The starting design is a 117-residue nanobody modelled against an EVE domain-containing protein from Cyanobacteriota.

Target sequence: MAYWLLKSEPHVYSYADLERDRQTIWDGVNNNLALKYIRTMQPKDLALIYHTGDERRAIGIAEVISLPYVDPKLDDPKRAVVDVKAVRSLPQPVTLAQIKQDPDFEGFDLIRISRLSVVPVSEVHWQKILKLAEL

Starting nanobody: QVQLQESGGGLVEAGGSLRLSCLGSGLISSFKLVGWFRQAPGKEREFVASIKGRGDSTNYADSVKGRFTISRDNAKNTVYLQMSSLKPEDTAVYYCAGFSLAYDEVWGQGTQVTVSS

Here is the predicted structure of the unmutated complex.
């Protein structure tokens, strides 16, 4: 089981939208490193859903429910996607500011690679984020 | 790749109506959000209306609320903007745009709407 953080602009697709839909295709990724990460995902992997823009916070948990496959909207075999389902919202959202000020997150790619929209999360960082979210 | 094509623009008198259409070359329902935007000469492009999900989640700019209605017809693979009570300040090029979840976006070429007084 692996842990991820997935970025979405909430005006386009929010965690509330995912809850309404129950599940969705996590599409639109075009960064080579992010696509490499998507291709390593497996069913049962967990992800934090992170709202970008003005919010800059993790807000909910999703579960990967498919193997990686090629985006059916595109004629480009590099454009991998997965299906995800909503699991639960976080009791307390966890902001980028909280993560940046905590030295235990030094080296976390959310901080190091701000343009990366698919971020691997170590088990240690995952448990720390859950604690900040009061889980 | 899905492409978007607007139609239905033209010249109309103030108080009149027009319906804009946005047709996709592939399934337009596969976008997470489809929106209408407009750009008047010398101004920045601005949001007009959007529709997401199964079509019952809509949003409007304050300047068009109560006058414009966004809708979709999945059988025709089309998103519409019904414009009523048109004003000269609605004069602009109107663009349709579709958005994927992780920042991919597709824009049409635009259709001119001119509202005369």
């Amino acid at each position: 089981m692996a842990y991820w953080l997935l970025k979405s602009e909430p005006h386009v697709y929010s965690y509330a939208d995912l809850e309404r839909d129950r599940q969705t295709i996590w599409d639109g990724v075009n960064n080579n490193l992010a696509l490499k990460y998507i291709r390593t995902m497996q069913p049962k992997d967990l992800a934090l859903i992170y709202h970008t823009g003005d919010e800059r916070r993790a807000i909910g948990i999703a579960e990967v429910i498919s193997l990686p496959y090629v985006d059916p909207k595109l004629d480009d075999p590099k454009r991998a996607v997965v299906d995800v389902k909503a699991v639960r919202s976080l009791p307390q959202p966890v902001t980028l500011a909280q993560i940046k000020q905590d030295p235990d997150f030094e080296g976390f790619d959310l901080i190091r690679i701000s343009r990366l929209s698919v971020v691997p999360v170590s088990e240690v960082h995952w448990q720390k984020i859950l604690k900040l979210a009061e889980l | 790749q899905v492409q978007l094509q607007e139609s239905g623009g033209g010249l109309v008198e103030a108080g009149g109506s027009l319906r804009l259409s946005c047709l996709g070359s592939g399934l337009i329902s596969s976008f997470k959000l489809v929106g209408w935007f407009r750009q008047a000469p010398g101004k920045e492009r601005e949001f007009v209306a959007s529709i997401k999900g199964r079509g019952d989640s809509t949003n409007y700019a304050d300047s068009v609320k109560g006058r414009f209605t966004i809708s979709r017809d999945n059988a025709k693979n089309t998103v519409y903007l019904q414009m009523s009570s048109l004003k000269p300040e609605d004069t602009a090029v109107y663009y349709c745009a579709g958005f994927s979840l992780a920042y991919d976006e597709v824009w049409g070429q635009g259709t001119q709407v001119t509202v005369s007084s």

Residues are numbered sequentially along each chain, not by an antibody scheme. All structures and outcomes here come from computational prediction, not from measurement.

The nanobody's CDR3 lies along the target loop from Asp27 to Val29, with its Asp104 forming a salt bridge to target Arg79. From CDR1, Lys32 pairs with target Asp27 and Leu33 rests on Val12. From CDR2, Lys52 pairs with target Asp17. Each mutant is compared with the parent sequence, meaning the best design so far.

## Mutant 1: positions 52 and 103

The variant with lysine 52 to methionine and tyrosine 103 to asparagine shows greatly reduced predicted binding. Methionine still touches target Asp17 but cannot reproduce lysine's salt bridge to it or the hydrogen bond to the His11 backbone. Asn103 loses tyrosine's hydrogen bond to target Thr52. Either loss could contribute.

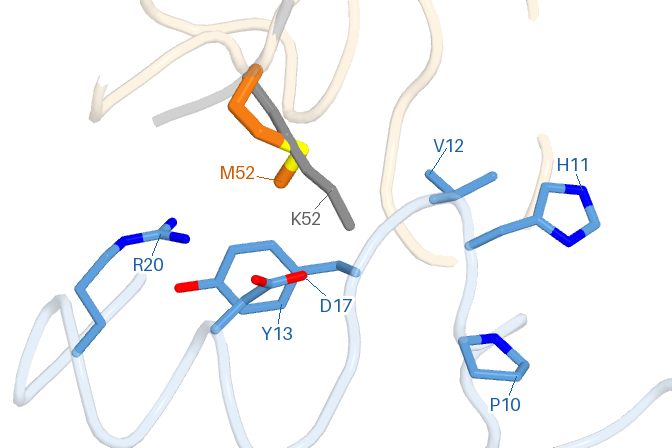
Lysine 52 to methionine near target His11 and Asp17, with the old side chain gray, the new one orange and target residues blue. The close-ups each come from a single predicted structure, whose polar contacts are dashed; a bond that most other predictions lack is treated as absent in the text.

## Mutant 2: positions 29 and 102

When serine 29 to threonine and alanine 102 to glycine are modelled together, the complex is stabilized. Neither residue at 29 makes lasting target contact. Gly102 keeps the backbone hydrogen bond with target Asp27 but gives up packing on Gly28 and Val29. Meanwhile, the binder's Lys52 gains a hydrogen bond to the Val12 backbone, and its Arg54 engages Arg20 and Asp21. The benefit may therefore be indirect, and neither change can be credited alone. This mutant becomes the parent sequence.

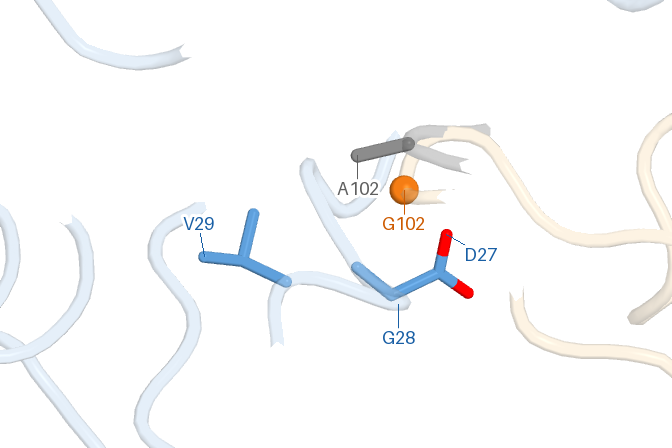
Alanine 102 to glycine beside target Asp27, Gly28 and Val29.

## Mutant 3: positions 32 and 54

Lysine 32 to threonine with arginine 54 to lysine is a large predicted regression from the parent sequence. Lys32 bridges to target Asp27 and hydrogen-bonds to Thr24 and the Ile25 backbone, whereas the short threonine merely packs against Val12 and Tyr13. Lys54 retains a positive charge but lets go of target Arg20 and Asp21.

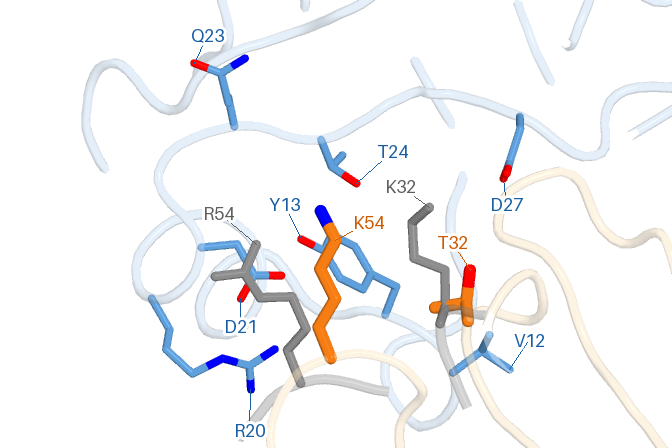
Lysine 32 to threonine and arginine 54 to lysine, with target Arg20, Asp21, Thr24 and Asp27.

## Mutant 4: position 101

The leucine 101 to alanine change is predicted to help binding. Alanine gives up contact with target Tyr13, keeps Trp26 and adds a backbone-to-backbone hydrogen bond with Asp27. The binder's Asp104 gains a similar bond with Gly28, and its Phe99 now touches Val12. A smaller side chain probably lets CDR3 settle against the target backbone. This mutant is the new parent sequence.

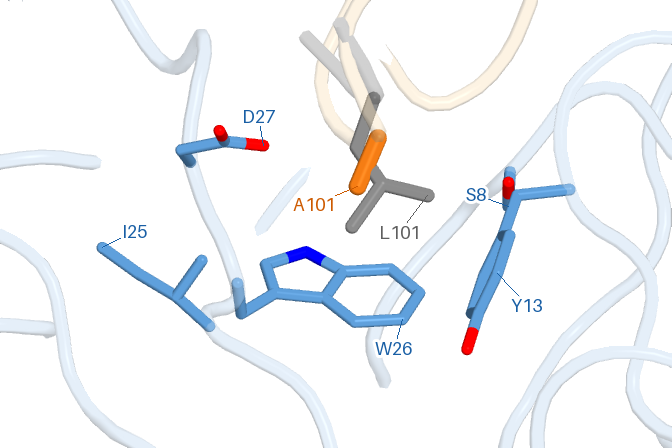
Leucine 101 to alanine among target Tyr13, Trp26 and Asp27.

## Mutant 5: position 32

The lysine 32 to asparagine variant shows much weaker predicted binding. Asparagine is polar, but short and uncharged, and it forms none of lysine's bonds to target Thr24, Ile25 and Asp27. The binder's Ala101 also loses its hydrogen bonds to Asp27, suggesting that Lys32 helps hold CDR3 in place.

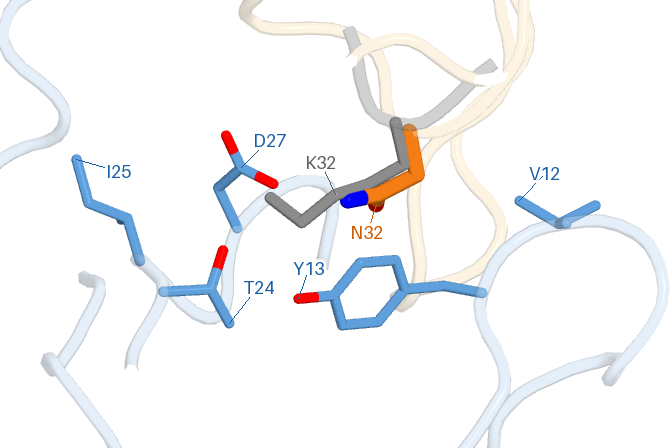
Lysine 32 to asparagine near target Thr24, Ile25 and Asp27.

## Mutant 6: position 33

When leucine 33 to alanine is modelled, the complex is destabilized. Alanine still touches target Val12, but a methyl group presumably covers that hydrophobic side chain less well. Farther away, the binder's Val2 loses contact with Lys73.

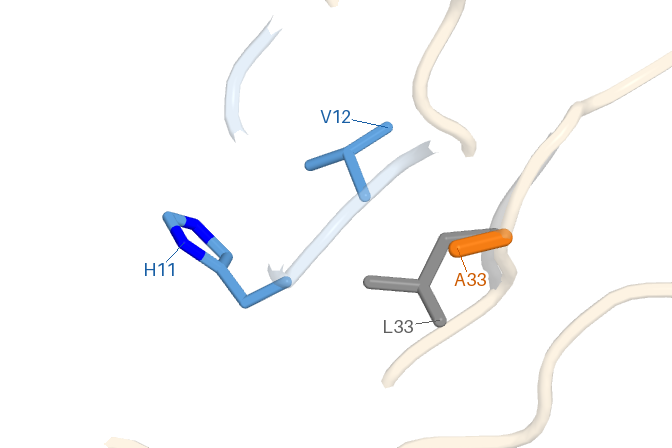
Leucine 33 to alanine beside target His11 and Val12.

## Mutant 7: position 102

Glycine 102 to alanine gives essentially no predicted change from the parent sequence. The methyl group restores packing on target Gly28 and Val29, while the binder's Asp104 loses its backbone bond with Gly28. These effects may cancel. Glycine is retained, although in this background it has no clear advantage.

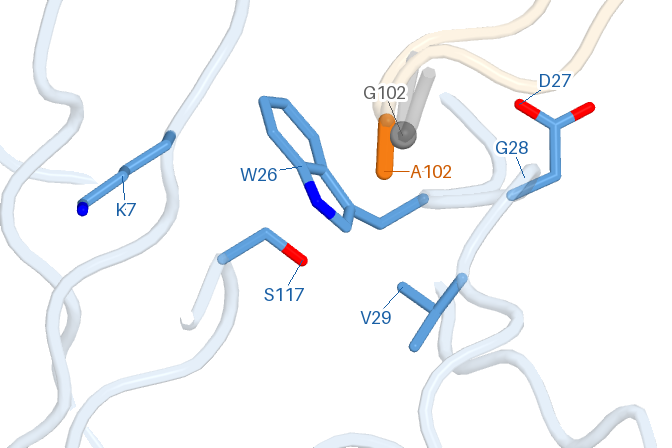
Glycine 102 to alanine beside target Asp27, Gly28 and Val29.

## Mutant 8: position 104

The aspartate 104 to arginine change is predicted to hurt binding severely. Contacts with target Gly28 survive, but the salt bridge to Arg79 gives way to positive charges sitting close together. Their repulsion is a likely cause.

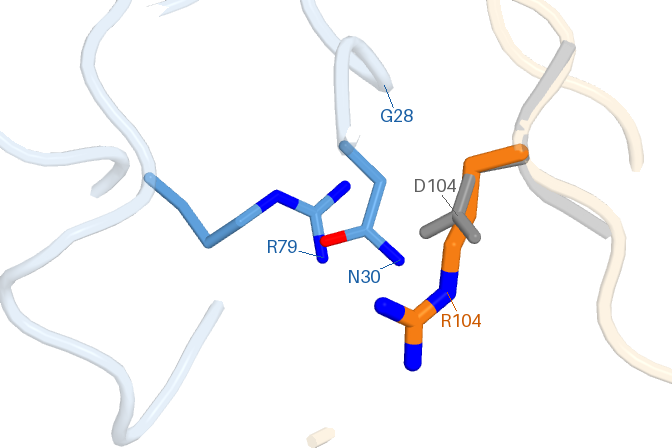
Aspartate 104 to arginine near target Gly28 and Arg79.

## Mutant 9: position 102

The glycine 102 to histidine variant shows sharply reduced predicted binding. Histidine reaches target Lys7, Gly28 and Val29, but the backbone hydrogen bond with Asp27 disappears. Glycine and alanine both keep that bond, so the ring seems too bulky to leave the backbones aligned.

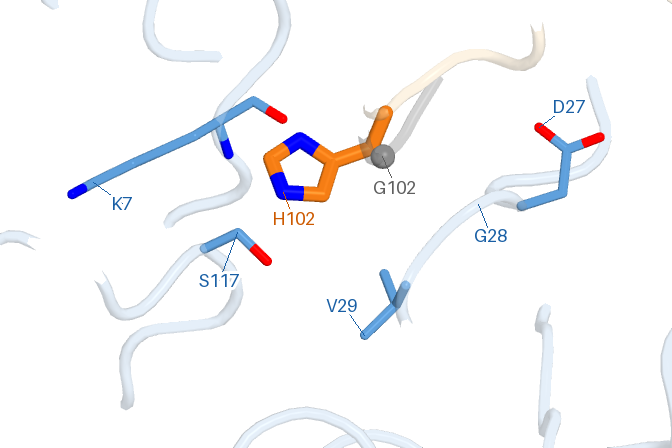
Glycine 102 to histidine among target Lys7, Asp27, Gly28 and Val29.

## Mutant 10: position 33

When leucine 33 to tyrosine is modelled, the complex is strongly destabilized. Tyrosine touches target His11 as well as Val12, but the binder's Lys52 loses its bond to Val12, and Arg54 loses contacts with Arg20 and Asp21. The ring may push CDR2 away. With alanine apparently too small, leucine looks well sized.

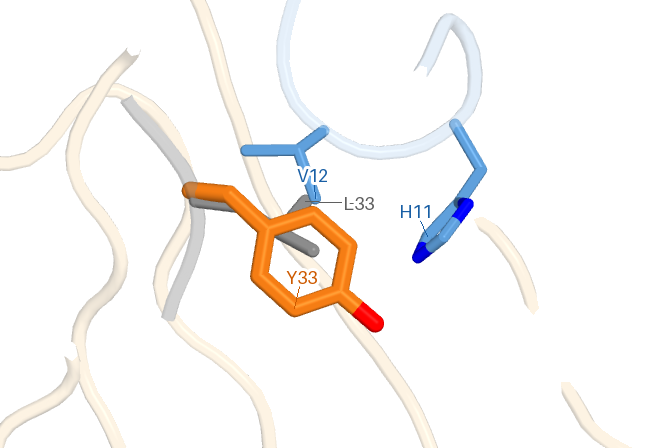
Leucine 33 to tyrosine beside target His11 and Val12.

## Mutant 11: positions 55 and 104

Glycine 55 to threonine with aspartate 104 to glycine is a predicted regression. Thr55 packs against target Arg20, but the binder's Arg54 loses its backbone bond to that residue. Gly104 cannot form the Arg79 salt bridge, and Ala101 loses its bonds to target Asp27. Both loops are disturbed, so the cost cannot be assigned to either change.

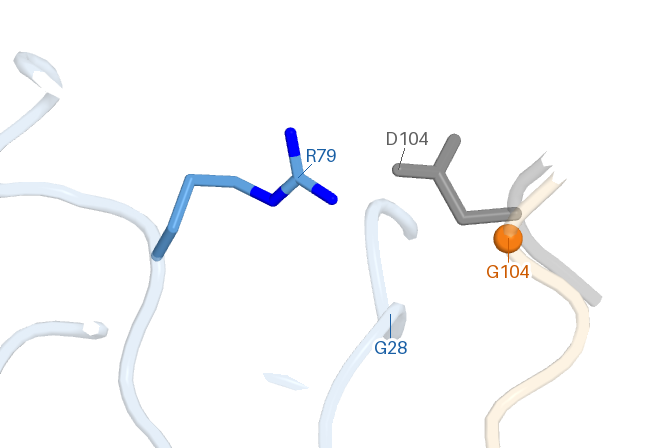
Aspartate 104 to glycine near target Gly28 and Arg79.

## Mutant 12: positions 33 and 55

Together, leucine 33 to alanine and glycine 55 to threonine are predicted to hurt binding greatly. Ala33 still touches target Val12, and Thr55 again meets Arg20 as the Arg54 backbone bond is lost. The decline exceeds that for Ala33 alone, suggesting that threonine adds its own cost, perhaps by restricting the CDR2 backbone.

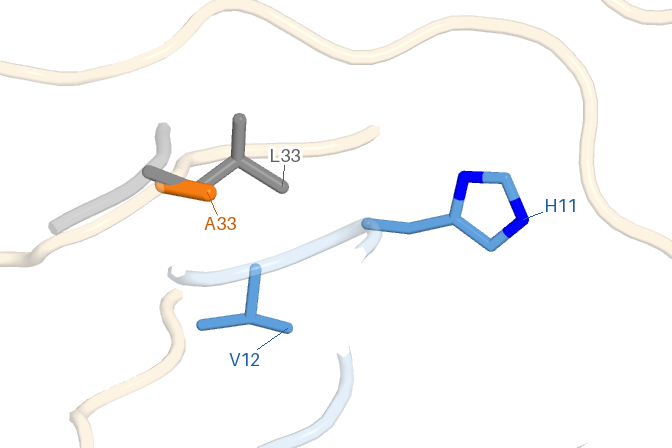
Leucine 33 to alanine next to target His11 and Val12.

## Mutant 13: position 103

The tyrosine 103 to asparagine variant shows about the same predicted binding, and the parent sequence stays. Tyrosine here packs on target Lys7 and Ser117, while asparagine only grazes Glu9 and Gly28. The ring thus seems dispensable. This points to the loss of Lys52 as the main problem in mutant 1, although the background differs.

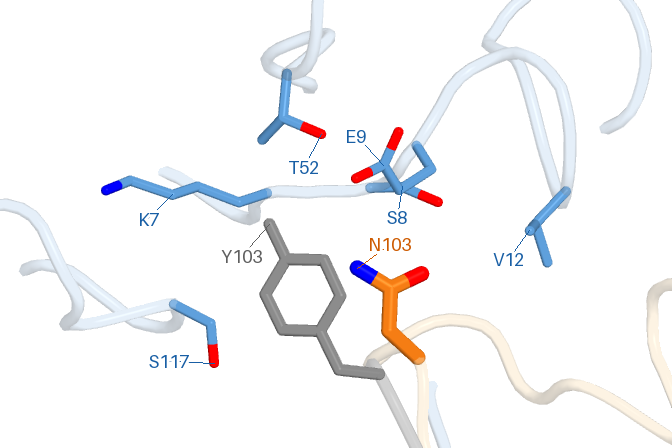
Tyrosine 103 to asparagine near target Lys7, Glu9 and Ser117.

## Mutant 14: positions 53 and 104

When glycine 53 to leucine and aspartate 104 to glycine are modelled, the complex is destabilized. Neither residue at 53 holds a target contact, while Gly104 again forfeits the salt bridge to target Arg79. That loss is a plausible cause, but leucine could also distort CDR2.

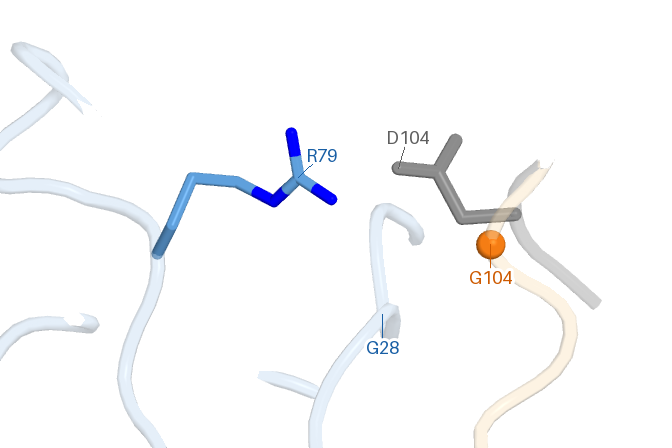
Aspartate 104 to glycine, with target Gly28 and Arg79.

## Mutant 15: positions 54 and 104

Arginine 54 to glycine with aspartate 104 to glutamate is predicted to be level with the parent sequence, which is kept. Gly54 loses the salt bridge to target Asp21 but preserves the backbone bond to Arg20. Glu104 maintains the contacts with Gly28 and Arg79. Unless the changes offset each other, the Arg54 side chain is expendable and either acid serves at 104.

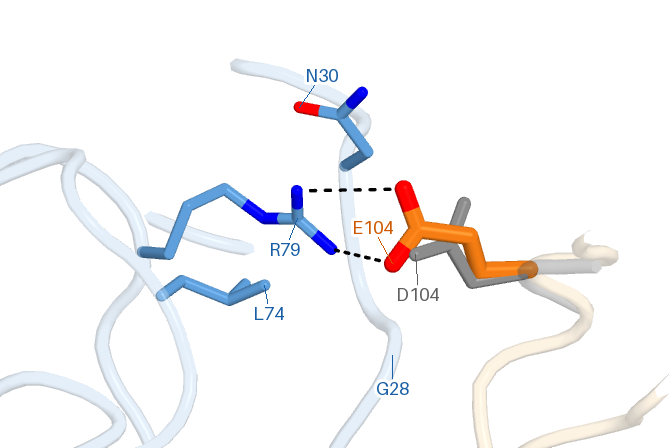
Aspartate 104 to glutamate near target Gly28 and Arg79.

## Mutant 16: position 104

The aspartate 104 to leucine change is predicted to hurt binding substantially. Leucine packs against target Gly28 and Leu74 but loses both the Arg79 salt bridge and the backbone bond with Gly28. Hydrophobic contact appears a poor substitute for these polar interactions.

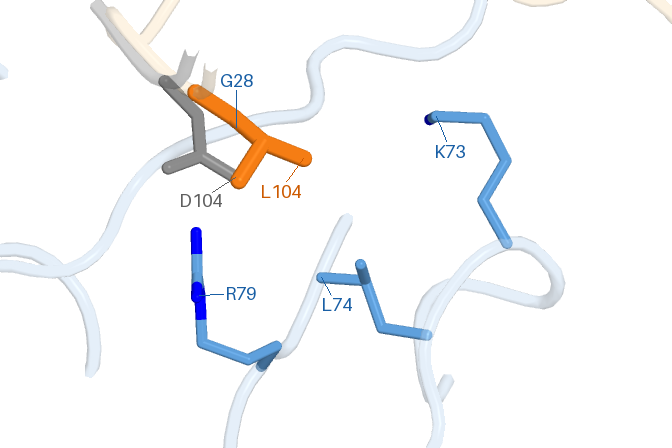
Aspartate 104 to leucine among target Gly28, Leu74 and Arg79.

## Mutant 17: position 32

The lysine 32 to aspartate variant shows far poorer predicted binding. The model cannot place this nanobody reliably, so its contacts are unknown. A negative charge where lysine paired with target Asp27 would be expected to repel.

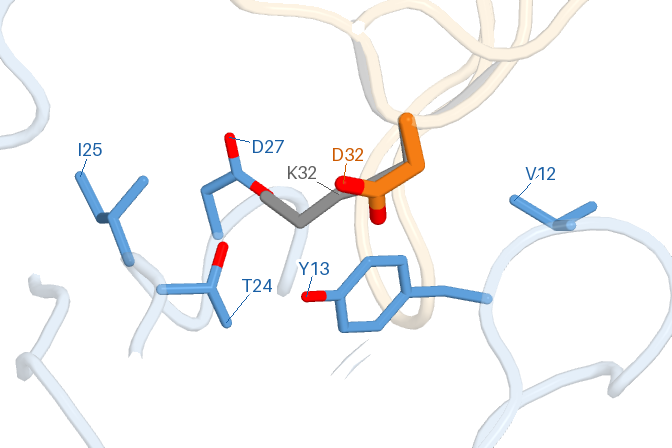
Lysine 32 to aspartate, superimposed on the parent's pose, near target Thr24, Ile25 and Asp27.

## Mutant 18: position 30

When serine 30 to arginine is modelled, the complex is destabilized. Arginine adds target Pro72 to the existing Lys73 contact, but hydrogen bonds from the binder's Gln1 to Lys73, Lys52 to Val12 and Arg54 to Arg20 are lost. The long, positive side chain may shift the whole nanobody.

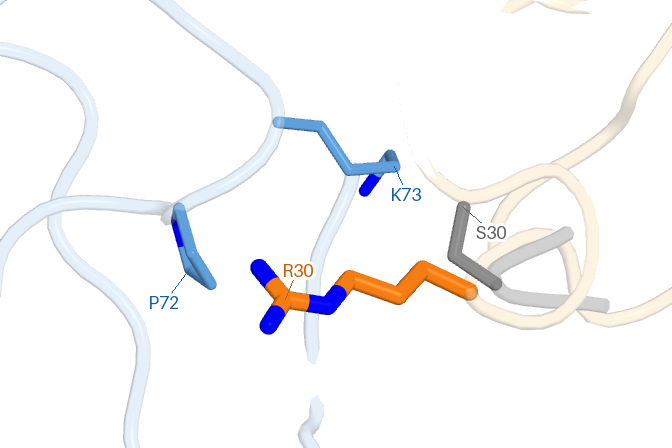
Serine 30 to arginine beside target Pro72 and Lys73.

## What the predictions favor

The best design is mutant 4, which carries serine 29 to threonine, leucine 101 to alanine and alanine 102 to glycine. Its interface is confidently modelled, and its predicted binding is far better than that of the starting design.

Final nanobody: QVQLQESGGGLVEAGGSLRLSCLGSGLITSFKLVGWFRQAPGKEREFVASIKGRGDSTNYADSVKGRFTISRDNAKNTVYLQMSSLKPEDTAVYYCAGFSAGYDEVWGQGTQVTVSS

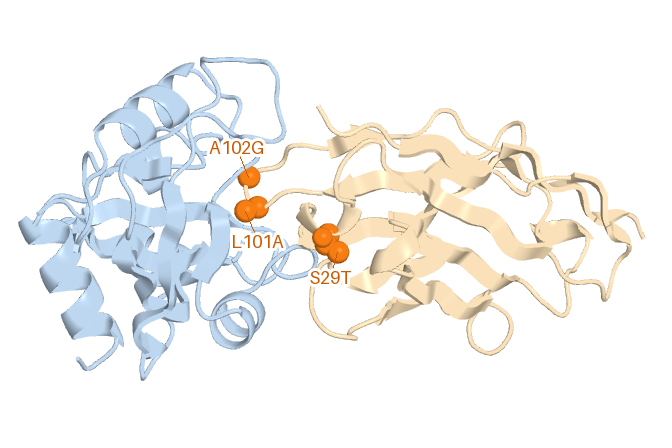
The final complex, with the target pale blue, the binder pale orange and side chains that differ from the start as orange spheres.

The predictions favor a binder whose CDR3 backbone pairs with target Asp27 and Gly28, with alanine at 101 and glycine or alanine at 102. Around this core, they favor complementary charges: Lys32 for target Asp27, an acid at 104 for Arg79, and probably Lys52 for Asp17. A medium-sized hydrophobic residue, Leu33, suits target Val12. The side chains at 103 and probably 54 matter less.

They disfavor shortening or neutralizing Lys32, reversing the charge at 32 or 104, and placing leucine at 104. Rings at 33 or 102, arginine at 30 and probably threonine at 55 are also best avoided, since each touches more of the target while existing hydrogen bonds are lost.